# A minibinder against bacterial guanylate kinase

The binder covers a strand-and-loop surface of bacterial guanylate kinase, where an exposed valine, histidine and glycine lie among polar and charged neighbours. The starting design is a helical minibinder of 94 residues. All structures and binding effects here are computed, not measured.

Target sequence: MHCGADERAGPEYRIDMEKIGFNRKNIIFVVSGPSGVGKTVICKRVLSIVDGLEFSVSTTSRSPREGEIEGIDYYFVSNKKFNEMIDDNMFIEYAVVHGKMYGTTRKEIERVIGGKKDALLDIDTQGAEQIKNVYPSAVLIFIVPPDFETLKERILKREGTINADIKRRLEKAREEIAKAKNYEYIVVNKELEDAVISLKGIIRAERCSTKHLL

Starting design: MDEDLTAEEASDRLSEIAERMDEDGSLSEEDKEFILRNMNRSDYDDENEKNYLKALKYYLIGDEKKSRAFYKRIPKDSVYGKSFIEEYFPELAQ

Co-folded model of the target and the binder:
């Protein structure tokens, strides 16, 4: 079955460390990546196998899609309500994606990190930058598509014919590379299970790091 | 049929189209027709949202010049302006 909870870096490990005088801050993990990269699936898998990790529920101005549940997938609000929340300084980060607004409220962050749990945020690069500005210790993780390395190699090639579709993908890849450089970790999602293992490994390593000690 | 959609429903559909474009790299004929039928939709309360959505519609159908014209109407310090340039013209982000 799954290898179980990370008993060496999970909740019991944290309690044991506190008993010998090592207390740490709750860690904010931010996962970003292009649409369609499998980010949501990876995050959900990691949440199911890593103890002491809580998902931060975003607020959005778009309507719920089939199967989405208020308070679990998103807090759904009207466009008008979202703007009122902006005016009231209720968001720690927000952005427009594909014409709809997404954000993380200060209340939601306080809810998630108010206990002995670490937070997992699934947000775009604009939101990640805003989070890092408020929480410099936030751990930024960027997930890239399985063909990213191949496409990158073709971008670096000076020879061959480039058509309009390839040119657009190359320009988009260049921008993703530029944004990913501000992230501390890159995870290549070629096989879902390997990407899950990589994200779990990053979380486990960060939980052991002295940089988060109080 | 589209004339029966609220502004919110229309922008929800456009958001789904944009997401599919990012994932698939292509625009179906049905999606293109929806964009064209809704190109001049004006029933959005927020002027910055309206200009963002128009810029997005032109971007998706490949009219970069018109997309940029509507983007320029959005104040640079608005989240709509920042988000649009970051997503669609990131080489111009400053």
């Amino acid at each position: 079955m799954h290898c179980g909870a990370d008993e060496r870096a999970g909740p019991e490990y944290r309690i044991d460390m506190e008993k010998i005088g090592f207390n740490r801050k709750n860690i904010i993990f931010v996962v970003s990546g292009p649409s369609g990269v499998g980010k949501t699936v990876i995050c959900k898998r990691v949440l199911s196998i890593v103890d002491g990790l809580e998902f931060s529920v975003s607020t959005t101005s778009r309507s719920p899609r089939e199967g989405e549940i208020e308070g679990i997938d998103y807090y759904f609000v009207s466009n008008k309500k979202f703007n009122e929340m902006i005016d009231d300084n209720m968001f720690i980060e927000y952005a427009v994606v594909h014409g709809k607004m997404y954000g993380t409220t200060r209340k939601e962050i306080e809810r998630v990190i108010g206990g002995k749990k670490d937070a997992l945020l699934d947000i775009d690069t604009q939101g990640a930058e805003q989070i890092k500005n408020v929480y410099p210790s936030a751990v930024l993780i960027f997930i890239v598509p399985p063909d990213f390395e191949t496409l990158k190699e073709r971008i670096l090639k000076r020879e061959g014919t480039i058509n309009a579709d390839i040119k657009r993908r190359l320009e988009k890849a260049r921008e993703e590379i530029a944004k990913a450089k501000n992230y501390e970790y890159i995870v290549v999602n070629k096989e879902l299970e390997d990407a899950v293992i990589s994200l779990k490994g990053i979380i486990r390593a960060e939980r052991c790091s002295t940089k988060h000690l109080l | 049929m589209d004339e029966d959609l609220t502004a919110e429903e229309a922008s929800d559909r456009l958001s789904e189209i944009a997401e599919r474009m990012d994932e698939d790299g292509s625009l179906s004929e049905e999606d293109k027709e929806f964009i064209l039928r809704n190109m001049n939709r004006s029933d959005y309360d927020d002027e910055n949202e309206k200009n963002y959505l128009k810029a997005l519609k032109y971007y998706l159908i490949g009219d970069e010049k018109k997309s940029r014209a509507f983007y320029k109407r959005i104040p640079k310090d608005s989240v709509y302006g920042k988000s649009f340039i970051e997503e669609y013209f990131p080489e111009l982000a400053q």

Binder helix 1 runs past target Ser63, Arg65, His98 and Lys100. Helix 3 meets target Val96, His98 and Gly99, while helix 5 lies along target Tyr94 to Val96 and reaches Gln126 and Lys172.

## Variant 1

Binder leucine 56 changes to alanine and lysine 82 to tryptophan. Leu56, in helix 3, rests against target His98, while Lys82, in helix 5, only grazes target Gln126.

Versus the starting design, the pair is predicted to bind far worse. No reliable placement emerges, so new contacts cannot be assigned. Alanine may leave His98 poorly supported, or the bulky tryptophan may fit badly.

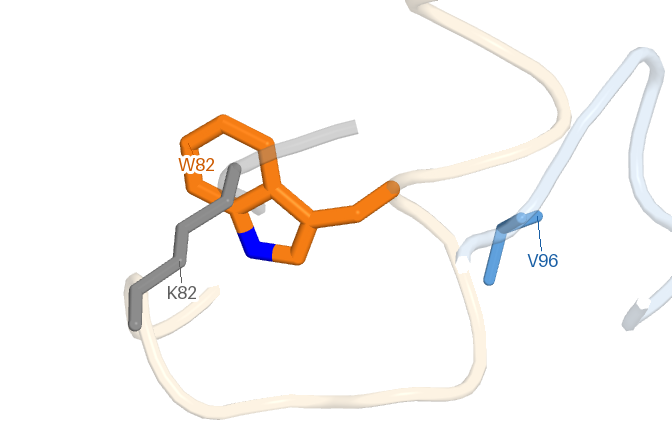
Lysine 82 to tryptophan, overlaid on the earlier pose near target Val96, with the old side chain gray, the new one orange and target residues blue. The close-ups each come from a single predicted structure, whose polar contacts are dashed; the text counts only contacts that most of the models share.

## Variant 2

Binder glutamate 16 changes to aspartate and glutamate 87 to arginine. Glu16, in helix 1, brushes target Arg65, and Glu87, in helix 5, forms a salt bridge with target Lys172.

The substitutions leave the predicted stability of the complex about unchanged and are not kept. Asp16 pairs with Arg65, while Arg87 pairs with target Asp124 but sits near the positive Lys172. Binder Tyr52 and Tyr88 gain hydrogen bonds to target His98, and helix 1 loses some packing. These gains and costs may cancel.

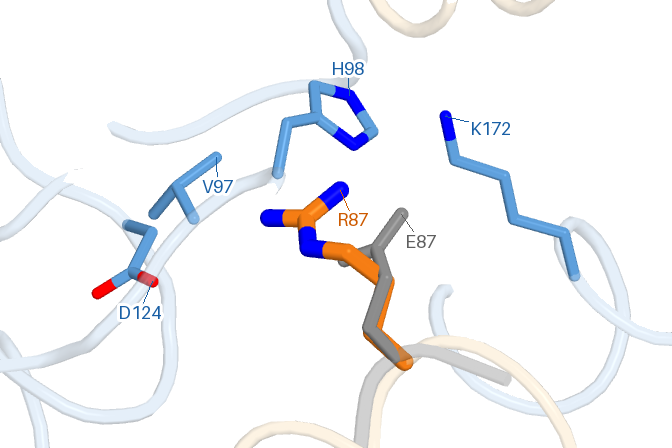
Glutamate 87 to arginine, with target His98, Asp124 and Lys172.

## Variant 3

Binder glutamate 91 changes to aspartate. Glu91 sits in the loop after helix 5, close to the likewise negative target Glu175.

This variant is a stronger predicted binder than the starting design and becomes the best design so far. Asp91 makes no persistent target contact, and binder Glu19 stops touching target His98. The shorter side chain probably eases charge repulsion, which can help without adding any bond.

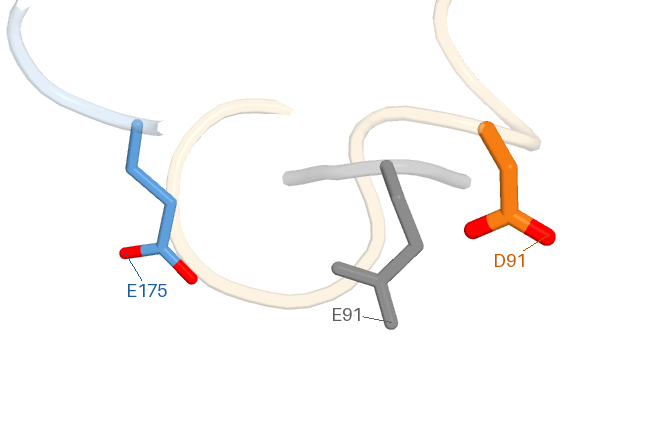
Glutamate 91 to aspartate, with target Glu175.

## Variant 4

Binder aspartate 22 changes to serine and glutamate 49 to glycine. Asp22, in helix 1, hydrogen-bonds to target His98 and pairs with target Lys172. Glu49, in helix 3, hydrogen-bonds to target Asn79.

Against the best design so far, modelled binding is far worse, with no dependable pose. Serine cannot preserve the salt bridge, while glycine removes a hydrogen-bonding side chain and may loosen the helix. Either could be responsible.

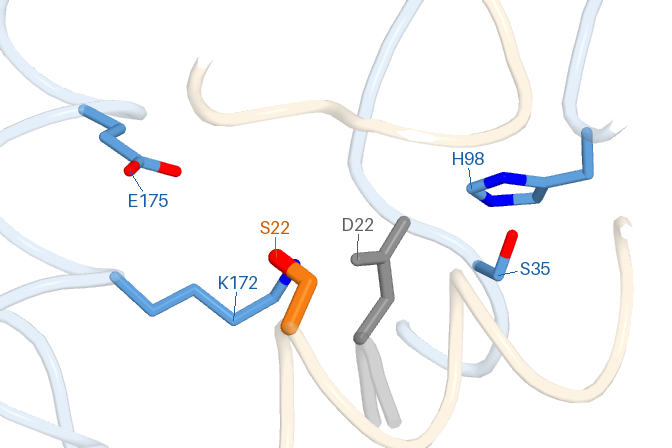
Aspartate 22 to serine, overlaid on the earlier pose, with target Ser35, His98 and Lys172.

## Variant 5

Binder tyrosine 52 changes to alanine. This helix 3 residue lies against target Val96 and Gly99 and hydrogen-bonds to the backbone of His98 and Gly99.

The substitution is predicted to destabilize the complex and is dropped. Ala52 has no lasting contact with the target. New contacts appear elsewhere, including binder Leu53 against target Gly99, but apparently cannot replace a residue that supplies both packing and hydrogen bonds.

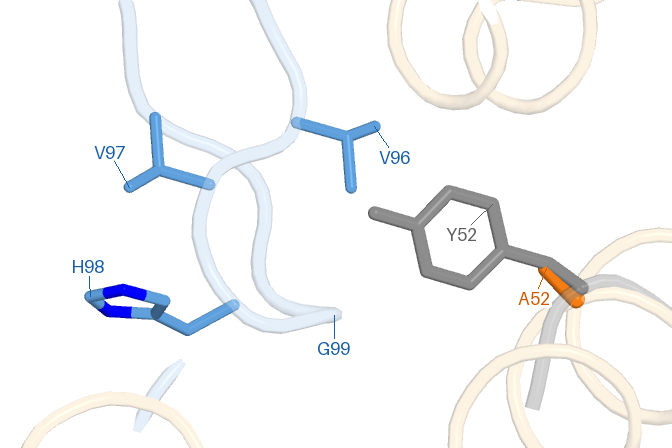
Tyrosine 52 to alanine, with target Val96 through Gly99.

## Variant 6

Binder glutamate 19 changes to threonine and serine 83 to leucine. Glu19, in helix 1, forms a salt bridge with target Arg65. Ser83, in helix 5, nestles against target Val96, hydrogen-bonding to its backbone and to target Gln126.

The variant is a far weaker predicted binder than the best design so far, and its placement is uncertain. Threonine gives up the charge pair, and leucine puts bulk where a small hydroxyl fits. Their separate costs are unknown.

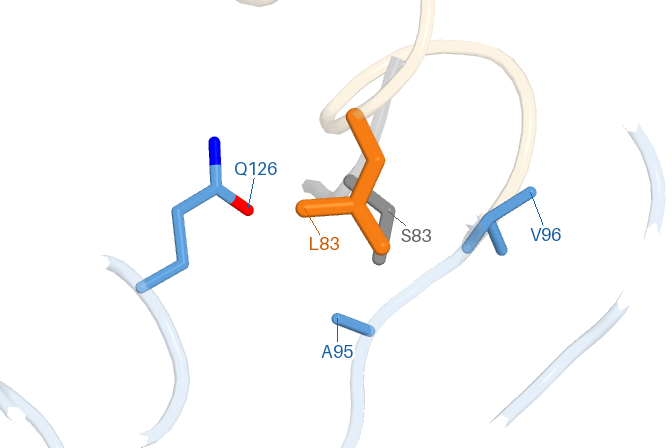
Serine 83 to leucine, with target Ala95, Val96 and Gln126.

## Variant 7

Binder tyrosine 52 changes to arginine, replacing the ring that covers target Val96 and Gly99 and bonds to the neighbouring backbone.

Compared with the best design so far, it is expected to bind far worse. No trustworthy complex results. Arginine offers length and hydrogen-bond donors, but is flexible and charged. Together with the alanine result, this suggests that the site favors tyrosine's flat ring and hydroxyl.

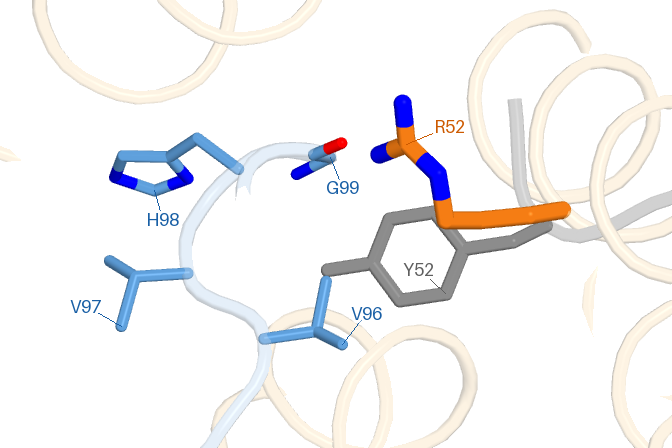
Tyrosine 52 to arginine, overlaid on the earlier pose, with target Val96 through Gly99.

## Variant 8

Binder leucine 56 changes to phenylalanine and tyrosine 80 to aspartate. Leu56 touches target His98. Tyr80, in helix 5, covers target Val96 and hydrogen-bonds to target Asn79.

The pair greatly destabilizes the modelled complex, leaving no credible pose. Aspartate would put a charge beside the nonpolar valine, and phenylalanine may crowd His98. Neither explanation is tested alone.

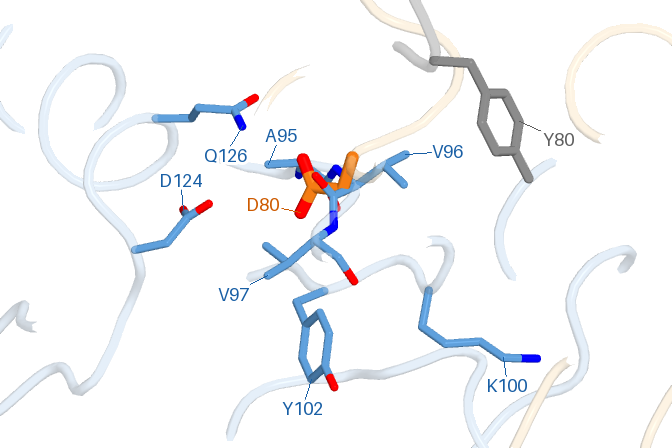
Tyrosine 80 to aspartate, overlaid on the earlier pose, with target residues including Val96, Asp124 and Gln126.

## Variant 9

Binder glycine 25 changes to alanine and glutamate 49 to isoleucine. Gly25, in the loop after helix 1, makes a backbone hydrogen bond to target Arg168, and Glu49 bonds to target Asn79.

This variant is computed to be far weaker than the best design so far, with unresolved contacts. Isoleucine's side chain cannot hydrogen-bond, and alanine may disfavor a loop shape that glycine allows.

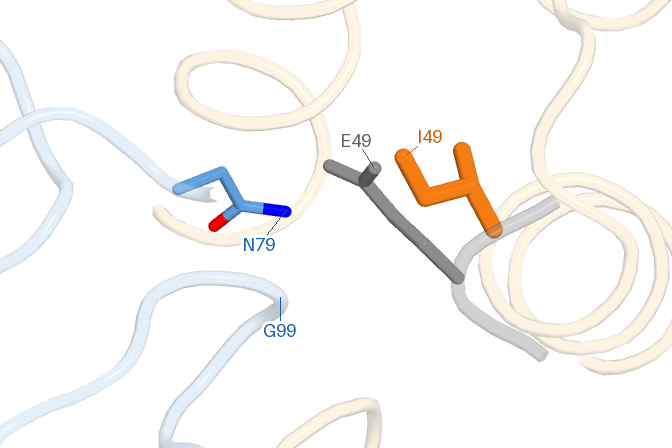
Glutamate 49 to isoleucine, overlaid on the earlier pose, with target Asn79 and Gly99.

## Variant 10

Binder glutamate 8 changes to asparagine and serine 11 to threonine, both in helix 1. Glu8 only skims target Ser61, Ser63 and Lys100, while Ser11 hydrogen-bonds to Lys100.

Versus the best design so far, the pair is predicted to bind better, and both join Asp91 going forward. Asn8 hydrogen-bonds to Ser63 and Lys100, also engaging Lys100 through its own backbone. Thr11 now leans on Lys100, and binder Tyr88 gains packing against target His98. The shorter amide and added methyl group may fit this edge more closely, though neither can be credited separately.

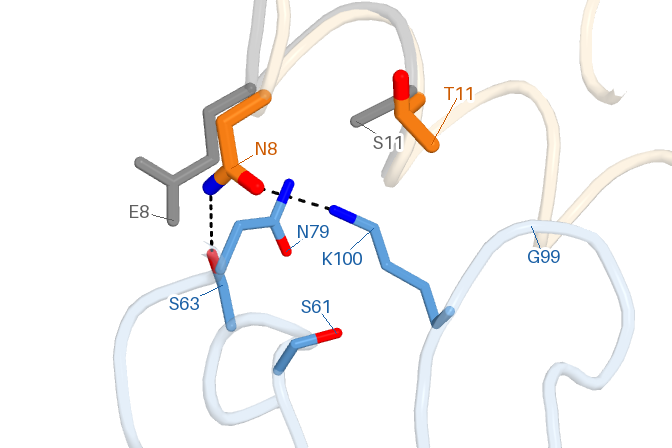
Glutamate 8 to asparagine and serine 11 to threonine, with target Ser61, Ser63 and Lys100.

## Variant 11

Binder tyrosine 80 changes to tryptophan. In the best design so far, Tyr80 rests on target Val96.

Predicted stability is essentially unchanged, so tyrosine stays. Trp80 still covers Val96 and also reaches target Gly99, but binder Glu87 loses its salt bridge to target Lys172. The position seems to accept a larger aromatic ring without net benefit.

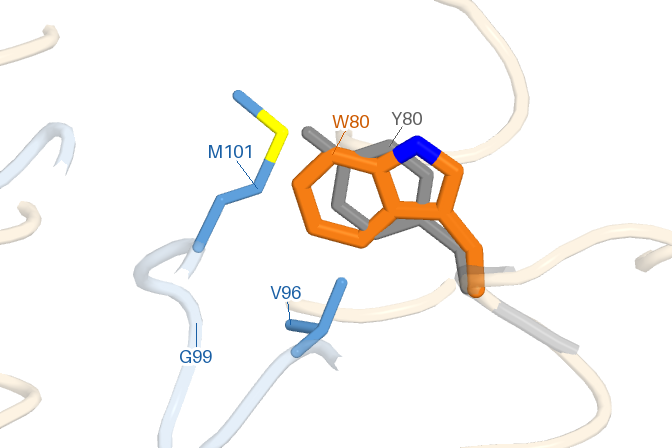
Tyrosine 80 to tryptophan, with target Val96, Gly99 and Met101.

## Variant 12

Binder serine 15 changes to asparagine, alongside tyrosine 80 to tryptophan. Ser15, in helix 1, touches target His98 and hydrogen-bonds to its backbone, while Tyr80 contacts target Val96.

In predicted binding, the variant is about level with the best design so far and is not kept. Asn15 hydrogen-bonds to target Arg65 and the backbone of Val97 and His98, and Trp80 stays on Val96. Binder Asn8 loses its backbone bond and Glu87 its bridge to target Lys172, possibly offsetting the additions.

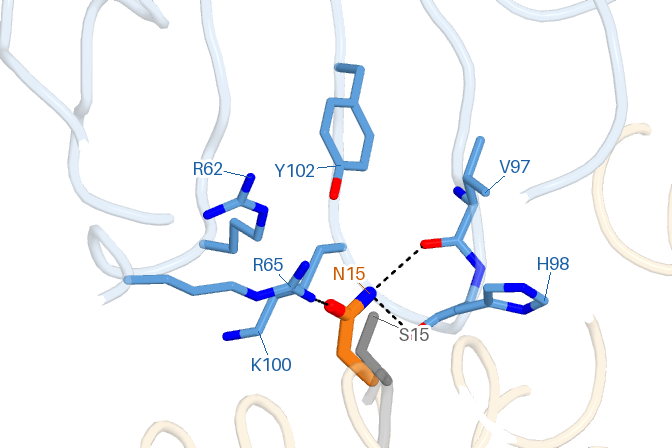
Serine 15 to asparagine, with target Arg65, Val97, His98 and Lys100.

## Variant 13

Binder glutamate 49 changes to aspartate, shortening the side chain that hydrogen-bonds to target Asn79.

Against the best design so far, it is predicted to bind far worse, and no reliable pose remains. Since the charge is preserved, lost reach or aspartate's lower helix propensity may matter. The contacts alone do not explain so large a drop.

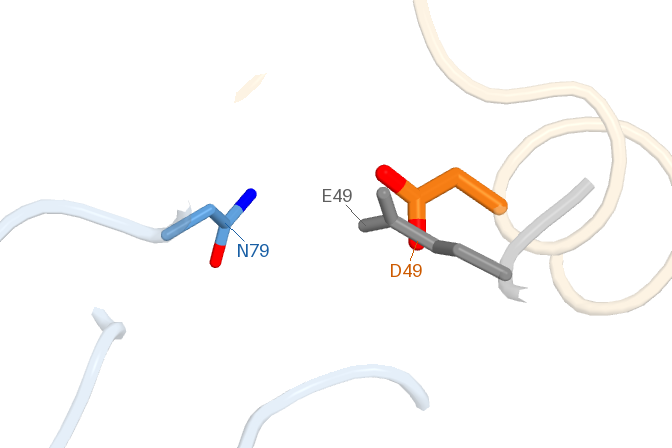
Glutamate 49 to aspartate, with target Asn79.

## Variant 14

Binder glutamate 86 changes to histidine. Glu86, in helix 5, lies against target Gln126.

The modelled complex is about as stable as before, and glutamate is retained. His86 touches target Thr125 as well as Gln126, suggesting that this contact does not depend on a negative charge.

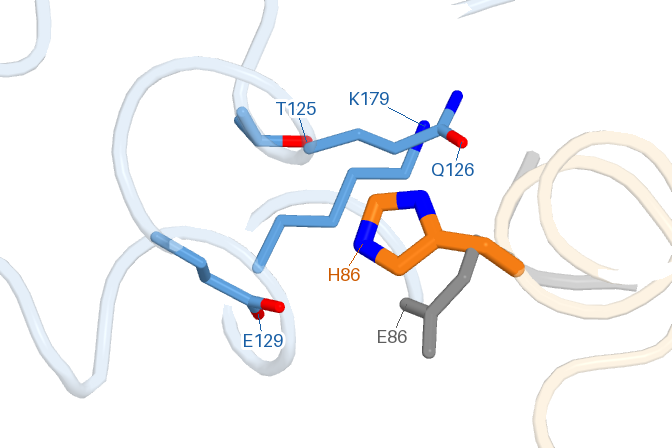
Glutamate 86 to histidine, with target Thr125 and Gln126.

## Variant 15

Binder tyrosine 80 changes to leucine and serine 83 to alanine. Both original residues touch target Val96, and Ser83 hydrogen-bonds to its backbone and to target Gln126.

This is a far weaker predicted binder than the best design so far, with no convincing placement. Losing the aromatic ring, the serine hydroxyl or both probably undermines the hold on Val96.

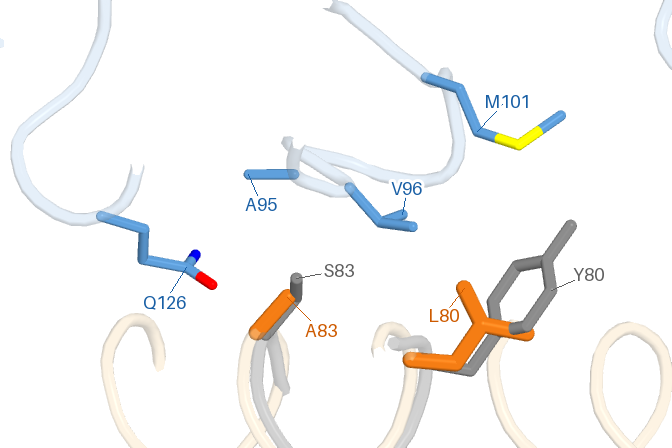
Tyrosine 80 to leucine and serine 83 to alanine, overlaid on the earlier pose, with target Ala95, Val96, Met101 and Gln126.

## The final design and what the target favors

The best design overall is variant 10, carrying Asn8, Thr11 and Asp91. It is predicted to bind far better than the start, with a confidently modelled interface.

Final sequence: MDEDLTANEATDRLSEIAERMDEDGSLSEEDKEFILRNMNRSDYDDENEKNYLKALKYYLIGDEKKSRAFYKRIPKDSVYGKSFIEEYFPDLAQ

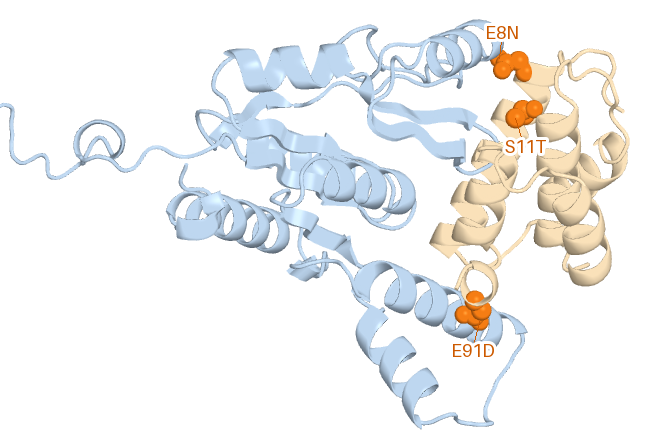
The final complex, with the target pale blue, the binder pale orange and side chains that differ from the start as orange spheres.

The predictions favor a binder that encloses target Val96, His98 and Gly99. On the binder, that means tyrosine at 52 and an aromatic ring at 80, supported by glutamate at 49 reaching target Asn79. Leucine at 56 and a small hydroxyl at 83 also appear worth keeping, as do Glu19, Asp22 and Gly25, though all of these are changed only in pairs.

At the edges, the models favor binder Asn8 with Thr11 beside target Ser63 and Lys100, and the shorter acid at 91, which avoids target Glu175. They disfavor alanine or arginine at 52, shortening Glu49, and removing the ring and hydroxyl at 80 and 83 together. Variants with extra contacts at binder positions 15, 16, 80 or 86 bring no clear predicted gain, so a new contact needs weighing against what changes around it.